Interviewer: The target is a PadR family transcriptional regulator from Candidatus Termiticorpusculum sp.

Its sequence is: MTRKYSFNMTELVSDFNRFHILTMLYQGPTHGYQIINQYKHNFKKELSPSAVYPFLHQLEEKHYIKHTTTVNESKLRNTFELTPTGQALCRNLFRYFTEIHSTAFKILLHTCTHCNSQIYKGTYHEIINGTKKPFCCIHCANTYKQSIITTTTNTTTQPIHQPT

The starting minibinder is: DRLEEAREQSERLMRLLREAGREIPENGADEEYREIFERFVRSAKVIAELIERNRDNPRILRILLRIIRFLIVLVRLLIAMVRNQ

Here is the predicted structure of the unmutated complex.
């Protein structure tokens, strides 16, 4: 099989819930019901069984997880856990998403040219000396422009010769 | 609503990062995990500031919430990976 799994990296990136399910499986063997309960506890939002169990089935079909049946107090329970291949997938996804977070966060942020504060998308900016400069507000931009004017004026100051 | 949820998730992220900090060796035994952890700490601090700076902007708070939730998942996976070593 040249394609190693039934979903691609873009699909996983667009499905936070699926990545979260994989993260829970990495933490240890898990029941499908525990995934739903932990999500509800953590985010005050329910994953439907139709969002969880078909995905678990897909992961098992592609050999990323396996289930084992255990007897616990006379009840049969299906516990899902990552295979070594599934663990490797999660580690690769961690590195991939860590870099996506770092890159996306940089794109969402600018540094104010004057005060060096981190500022969000929609930053005020001005073109100064042909270069677009970000600022957190017009007041920072005006202060910066004044500091440049002052520095330029000071470099052209002539020496004062002394009588006496 | 959106603001209170953002604050709540930001505090949760900070708690998880403190937990992760206790699990990752400080003596350079795993430089990659330590570097990623410190990157997450810096991101979390900036997000907390942005939440307050944008308290009156529900659209931006919604975006920050998505980033926080994604980062929470990454930090939990980091903790699990460190514990399995």
């Amino acid at each position: 099989m040249t394609r190693k799994y039934s979903f691609n990296m873009t699909e996983l990136v667009s499905d936070f819930n699926r990545f979260h399910i994989l993260t829970m499986l990495y933490q240890g063997p898990t029941h499908g019901y525990q995934i739903i309960n932990q999500y509800k506890h953590n985010f005050k939002k329910e994953l439907s069984p139709s969002a969880v169990y078909p995905f678990l089935h897909q992961l098992e079909e592609k050999h990323y997880i396996k289930h084992t049946t255990t007897v616990n107090e006379s009840k049969l329970r299906n516990t899902f856990e990552l295979t070594p291949t599934g663990q490797a997938l999660c580690r690769n996804l961690f590195r991939y998403f860590t870099e996506i977070h770092s890159t996306a966060f940089k794109i969402l942020l600018h540094t104010c040219t004057h005060c060096n504060s981190q500022i969000y998308k929609g930053t005020y900016h001005e073109i100064i000396n042909g270069t677009k400069k970000p600022f957190c507000c017009i007041h920072c931009a005006n202060t910066y422009k004044q500091s440049i004017i002052t520095t330029t004026t000071n470099t052209t100051t002539q020496p004062i010769h002394q009588p006496t | 609503d959106r603001l209170e949820e953002a604050r709540e998730q930001s505090e949760r992220l900070m708690r998880l990062l403190r937990e992760a900090g206790r699990e990752i060796p400080e003596n350079g035994a795993d430089e990659e995990y330590r570097e990623i952890f410190e990157r997450f700490v810096r991101s979390a601090k900036v997000i907390a500031e942005l939440i307050e700076r944008n308290r009156d902007n529900p659209r931006i708070l919604r975006i920050l919430l998505r980033i926080i939730r994604f980062l929470i998942v990454l930090v939990r996976l980091l903790i699990a990976m460190v514990r399995n070593q």

Designer: All structures and outcomes here are computed predictions, untested by experiment.

Interviewer: For the first round, true or false: changing the binder's arginine 69 to serine would cost it some predicted binding.

Designer: False; predicted binding is retained. Arg69 lies against the target's Phe16 and Phe43, which the short serine only grazes, so a long side chain seems dispensable here. The starting design remains the reference, the best so far, on which each new substitution is made.

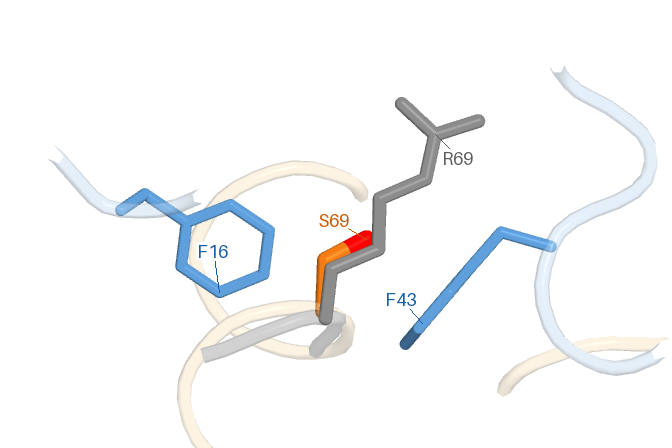
Arginine 69 to serine beside target Phe16 and Phe43, with the old side chain gray, the new one orange and target residues blue. Only one of the repeated predictions is pictured each time, with dashes for its possible hydrogen bonds; some don't hold up in repeat predictions, and the text doesn't count them.

Interviewer: Judge the variant with phenylalanine 40 to threonine and leucine 50 to serine: does modelled binding drop?

Designer: Yes, it drops steeply in the prediction. Binder Phe40 rests against the target's Phe94, Thr98 and His101, while binder Leu50 makes only glancing contact. With both replaced, the binder cannot be placed reliably. Small polar side chains probably remove needed hydrophobic packing, though their separate effects are unknown.

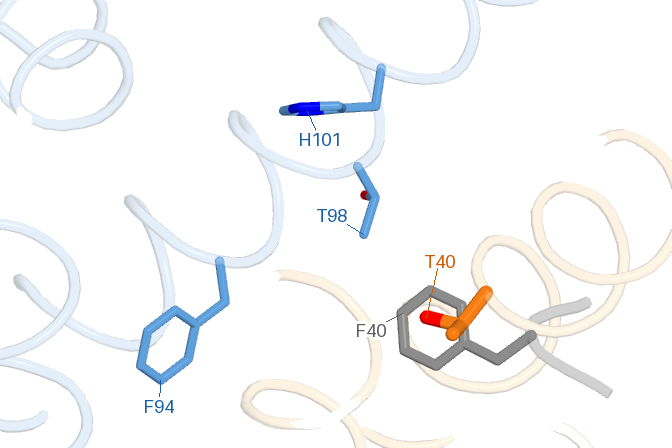
Phenylalanine 40 to threonine, with target Phe94, Thr98 and His101.

Interviewer: If phenylalanine 40 went to isoleucine and asparagine 84 to proline, would you expect a stronger or weaker binder?

Designer: Much weaker, as modelled. Ile40 keeps the target's Thr98 but misses Phe94 and His101, Pro84 loses a faint contact with target Tyr26, and the binder shifts. Isoleucine may lack the ring's reach, and proline may disturb the end of the third helix. Either could be responsible.

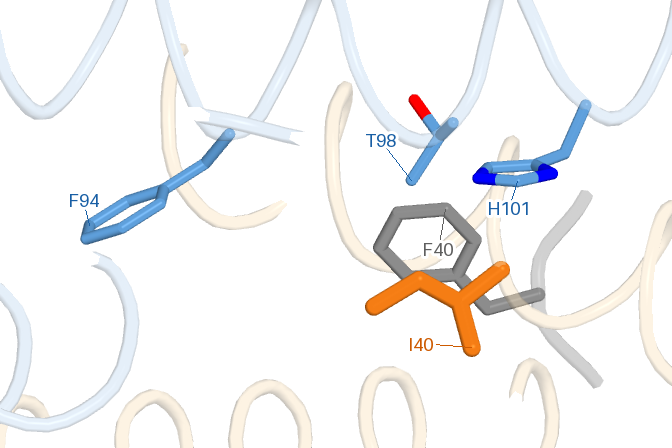
Phenylalanine 40 to isoleucine, with target Phe94, Thr98 and His101.

Interviewer: True or false: glutamate 32 to glutamine, with arginine 76 to tyrosine, would cost some binding.

Designer: True, and the predicted loss is large. Neutral Gln32 gives up the salt bridge to target Arg95, and Tyr76 leans on target Asn42 where arginine made a hydrogen bond. The binder moves, and its Ile36 leaves the target's Phe94 and Thr98. One or both polar links may help hold it in register.

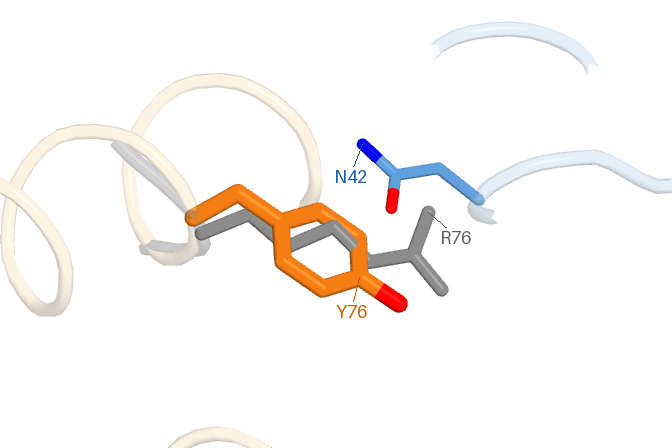
Arginine 76 to tyrosine near target Asn42, with the old binder laid onto the new pose.

Interviewer: Judge isoleucine 63 to methionine together with alanine 80 to threonine: does binding drop?

Designer: Yes, computed binding falls sharply. Binder position 63 trades the target's Tyr120 for Ala104 and Leu108, while position 80 keeps target Gln27 but loses Tyr26. The binder settles differently, without its salt bridge to target Arg95. Longer methionine or branched threonine may fit poorly in the original arrangement.

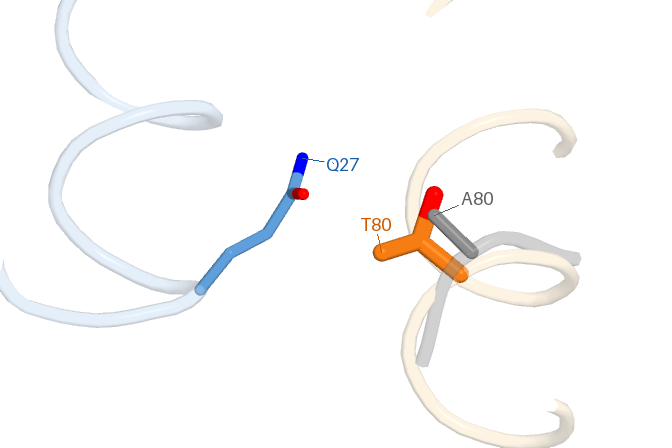
Alanine 80 to threonine near target Gln27, with the old binder laid onto the new pose.

Interviewer: With arginine 69 to tyrosine and leucine 77 to tyrosine, would you call the binder stronger or weaker?

Designer: Far weaker in the prediction, with no dependable docking arrangement. In the reference, Arg69 meets target Phe16 and Phe43, and Leu77 nestles among target Phe19, Thr23, Tyr26 and Phe94. I suspect tyrosine crowds that largely aromatic pocket, but this round does not isolate it.

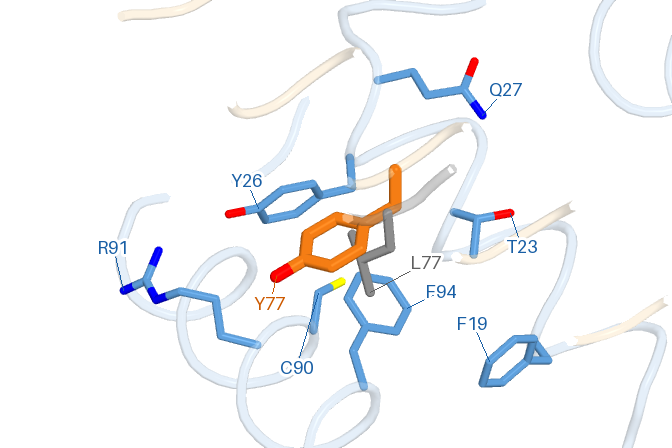
Leucine 77 to tyrosine among target residues including Phe19, Thr23, Tyr26 and Phe94.

Interviewer: True or false: serine 43 to valine plus leucine 78 to tyrosine would sacrifice some binding.

Designer: True, much of the predicted binding is lost, and the binder's position becomes uncertain. Its Ser43 normally touches target Phe105 and hydrogen-bonds to His101, while its Leu78 sits against target Phe94. Valine is less comfortable in a helix than many residues, and tyrosine adds bulk and a polar group, so either might spoil the fit.

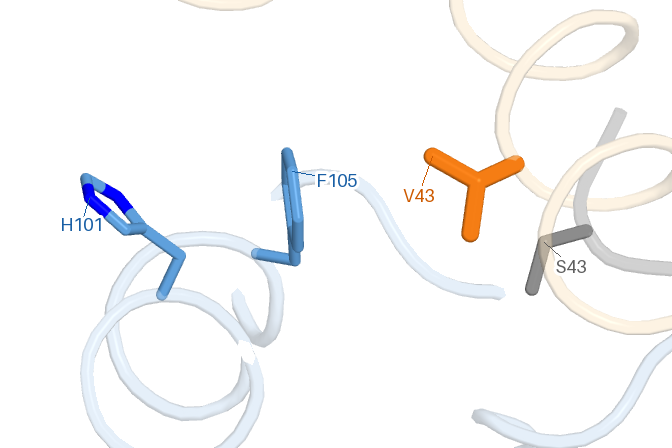
Serine 43 to valine, with target His101 and Phe105.

Interviewer: Judge leucine 71 to glutamine with leucine 77 to glutamate: does binding fall?

Designer: Yes, it is predicted to fall a long way, and no convincing complex emerges. Binder Leu71 had covered target His101, and Leu77 had filled the pocket by target Phe19 and Phe94. Burying polar groups, especially a charge, is usually costly. Both variants at 77 fit a preference for leucine, though each carries another substitution.

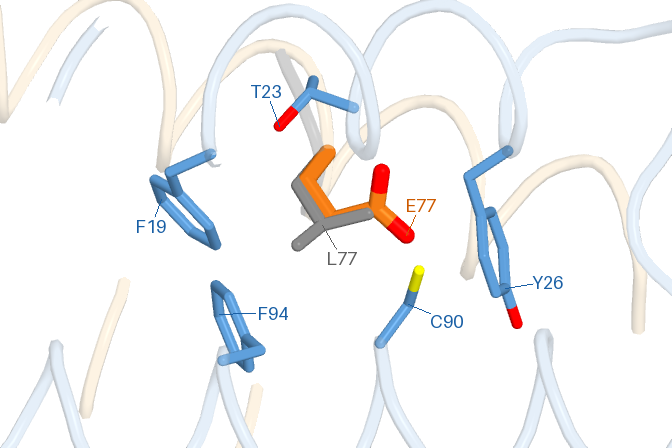
Leucine 77 to glutamate near target Phe19, Tyr26 and Phe94, with the variant laid onto the earlier design's pose.

Interviewer: If phenylalanine 70 were changed to tryptophan, would the result be stronger or weaker?

Designer: Stronger, by prediction. Phe70, on the binder's third helix, contacts the target's Phe97 and His101. Trp70 keeps Phe97, leaves His101 and reaches the target's Leu12, Asp15, Phe16 and Phe19. Binder Val73 also picks up target Phe43.

The larger ring probably fills this aromatic patch more completely. That apparently outweighs the loss of hydrogen bonds from binder Ser43 and Arg53, and binder Arg69 now lying near the target's similarly charged Lys45. This design becomes the reference.

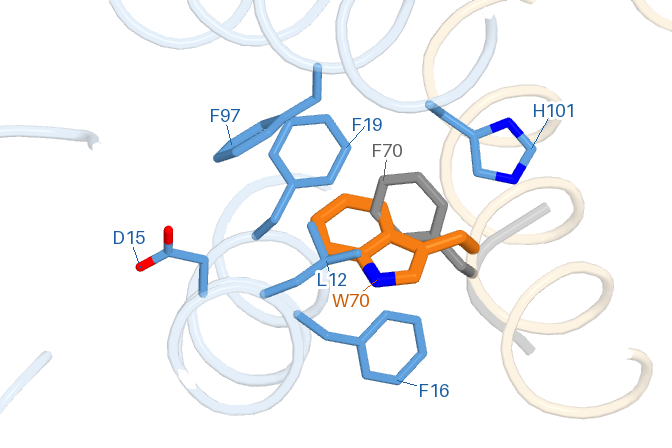
Phenylalanine 70 to tryptophan, with target Leu12, Asp15, Phe16, Phe19, Phe97 and His101.

Interviewer: True or false: isoleucine 67 to valine and tryptophan 70 to valine would cost this reference some binding.

Designer: True, modelled binding is lost. Val67 still meets target Phe105, but the backbone hydrogen bond from that position to target His101 disappears. Of the tryptophan's partners on the target, Val70 retains only Phe16. That supports the case for a large ring at 70, although the substitution at 67 may contribute.

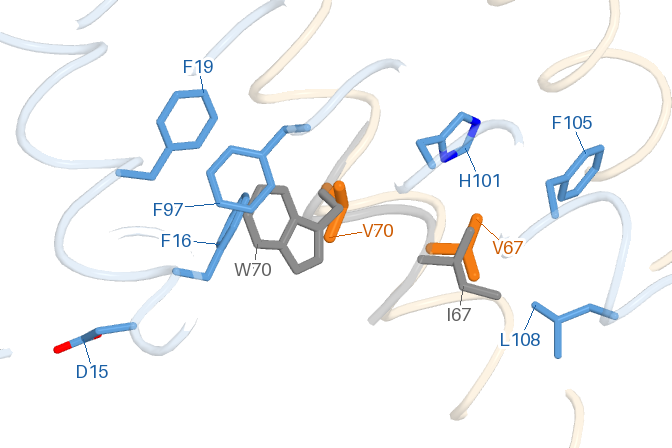
Tryptophan 70 to valine and isoleucine 67 to valine, with target residues including Phe16, Phe19, Phe97, His101 and Phe105.

Interviewer: Judge the leucine 50 to tryptophan variant: does binding drop?

Designer: Yes, predicted binding drops. In this reference Leu50 contacts target Ile119. Trp50 instead reaches target Leu109 and Tyr120, while the binder's Ile60 and Ile63 lose their hold on that tyrosine. Here a larger ring seems to displace packing that was already useful.

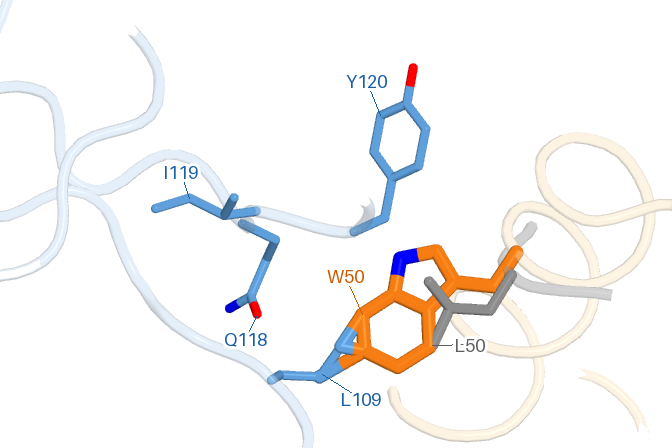
Leucine 50 to tryptophan, with target Leu109, Gln118, Ile119 and Tyr120.

Interviewer: Would asparagine 84 to glutamine make a stronger or weaker binder?

Designer: Neither; the prediction is comparable to before. In the reference, Asn84 lies against target Tyr26 and hydrogen-bonds to its backbone. Glutamine does the same, so the helix end appears to accommodate either amide. The reference keeps asparagine.

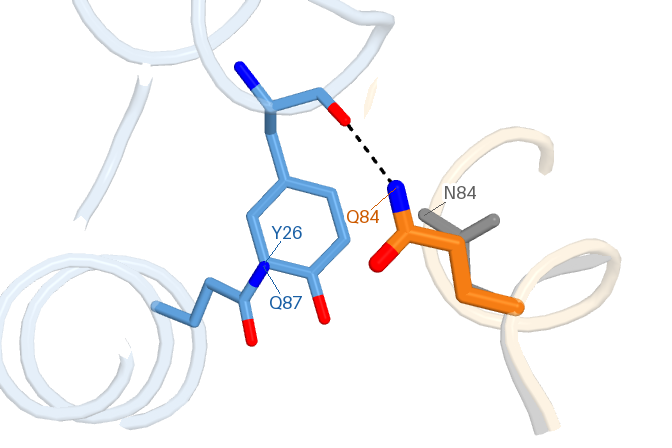
Asparagine 84 to glutamine, with target Tyr26 and Gln87.

Interviewer: True or false: serine 43 to glutamate would cost some binding.

Designer: False; computed binding is retained. Glu43 stays against target Phe105 and restores a hydrogen bond to target His101. The cost of drawing a charged group out of water may cancel that gain. The substitution is not carried forward.

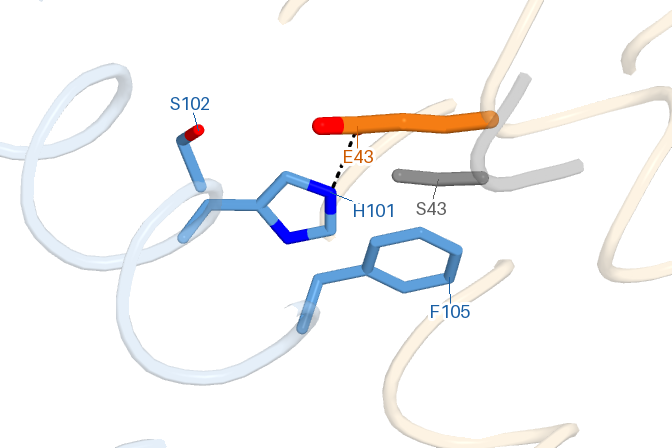
Serine 43 to glutamate, with target His101, Ser102 and Phe105.

Interviewer: Judge valine 41 to serine: does binding decline?

Designer: No, it holds steady in the prediction. Position 41 is on the binder's second helix, and neither side chain makes lasting contact with the target, which probably explains the tolerance. The reference is unchanged.

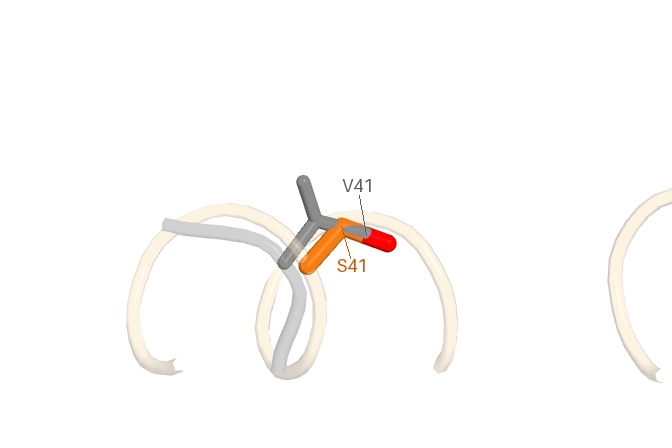
Valine 41 to serine, with no target residue close enough to be drawn.

Interviewer: If glutamate 32 were switched to arginine, would you call the result stronger or weaker?

Designer: Weaker, as predicted. The salt bridge with target Arg95 vanishes, and Arg32 finds no stable partner. Farther away, binder Leu50 and Ile63 lose target Ile119 and Tyr120, respectively. Together with the earlier glutamine variant, this single substitution suggests that a negative charge here helps seat the binder.

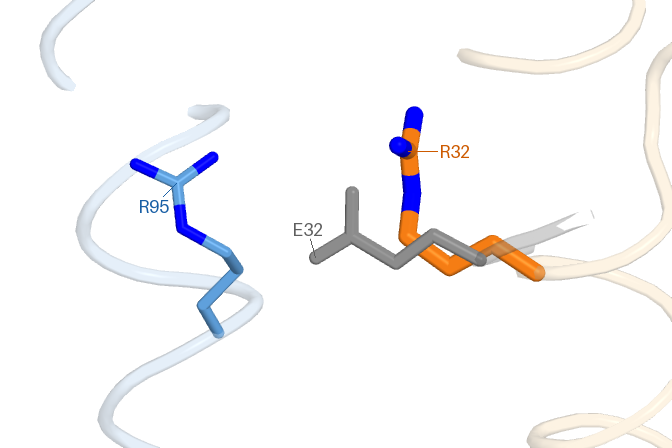
Glutamate 32 to arginine, with target Arg95.

Interviewer: True or false: arginine 69 to asparagine with arginine 76 to methionine would cost some binding.

Designer: False; it gains predicted binding and becomes the reference. Asn69 preserves the contacts with target Phe16 and Phe43 without holding a positive charge near target Lys45. Arg76 by now only skims the target's Thr23, Gln27 and Asn42, and Met76 is similarly light on those and on His20 and Met24. Binder Leu50 also gains target Tyr120. Relief of charge repulsion is plausible, but neither substitution can take the credit alone.

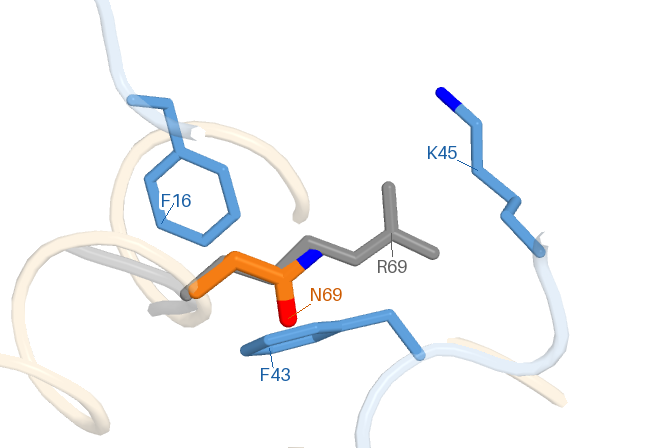
Arginine 69 to asparagine, with target Phe16, Phe43 and Lys45.

Interviewer: Which design comes out best overall?

Designer: The one carrying phenylalanine 70 to tryptophan, arginine 69 to asparagine and arginine 76 to methionine. It is predicted to bind better than the start, with a confidently modelled interface.

Its sequence is: DRLEEAREQSERLMRLLREAGREIPENGADEEYREIFERFVRSAKVIAELIERNRDNPRILRILLRIINWLIVLVMLLIAMVRNQ

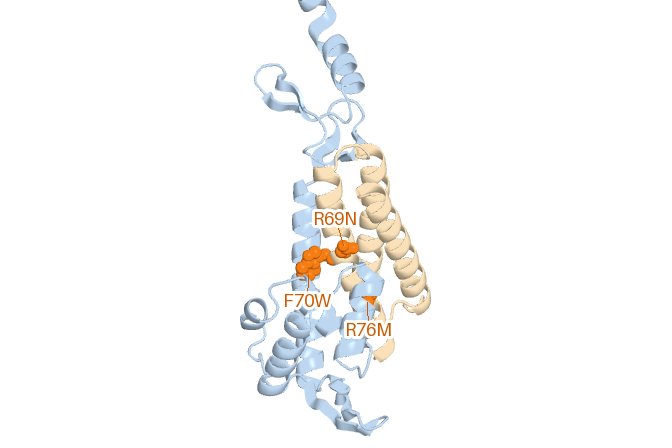
The whole final complex, with the target pale blue, the binder pale orange and side chains that differ from the start as orange spheres.

Interviewer: What does this target want from a binder?

Designer: The predictions favor a closely fitted hydrophobic face on the binder's second and third helices. That means tryptophan at 70 against target Phe16, Phe19 and Phe97, with the binder's aliphatic Val73, Leu74 and Leu77 also gathered around target Phe19. Phenylalanine at 40 and leucines at 77 and 78 appear to suit target Phe94, though that evidence comes from paired substitutions. Around target Tyr120, the binder's medium-sized Leu50, Ile60 and Ile63 supply the packing.

Among polar contacts, they favor glutamate at 32 opposite target Arg95. The best design also keeps salt bridges from binder Glu8 to target Lys44 and from binder Arg39 to target Glu99, neither of them varied. Neutral residues at 69 and 76 are favored as a pair, while serine at 41, glutamate at 43 and glutamine at 84 make little difference.

They argue against a positive charge at 32 and a bulky ring at 50. Less directly, they also argue against shrinking the aromatics at 40 and 70, or putting a larger or charged side chain at 77.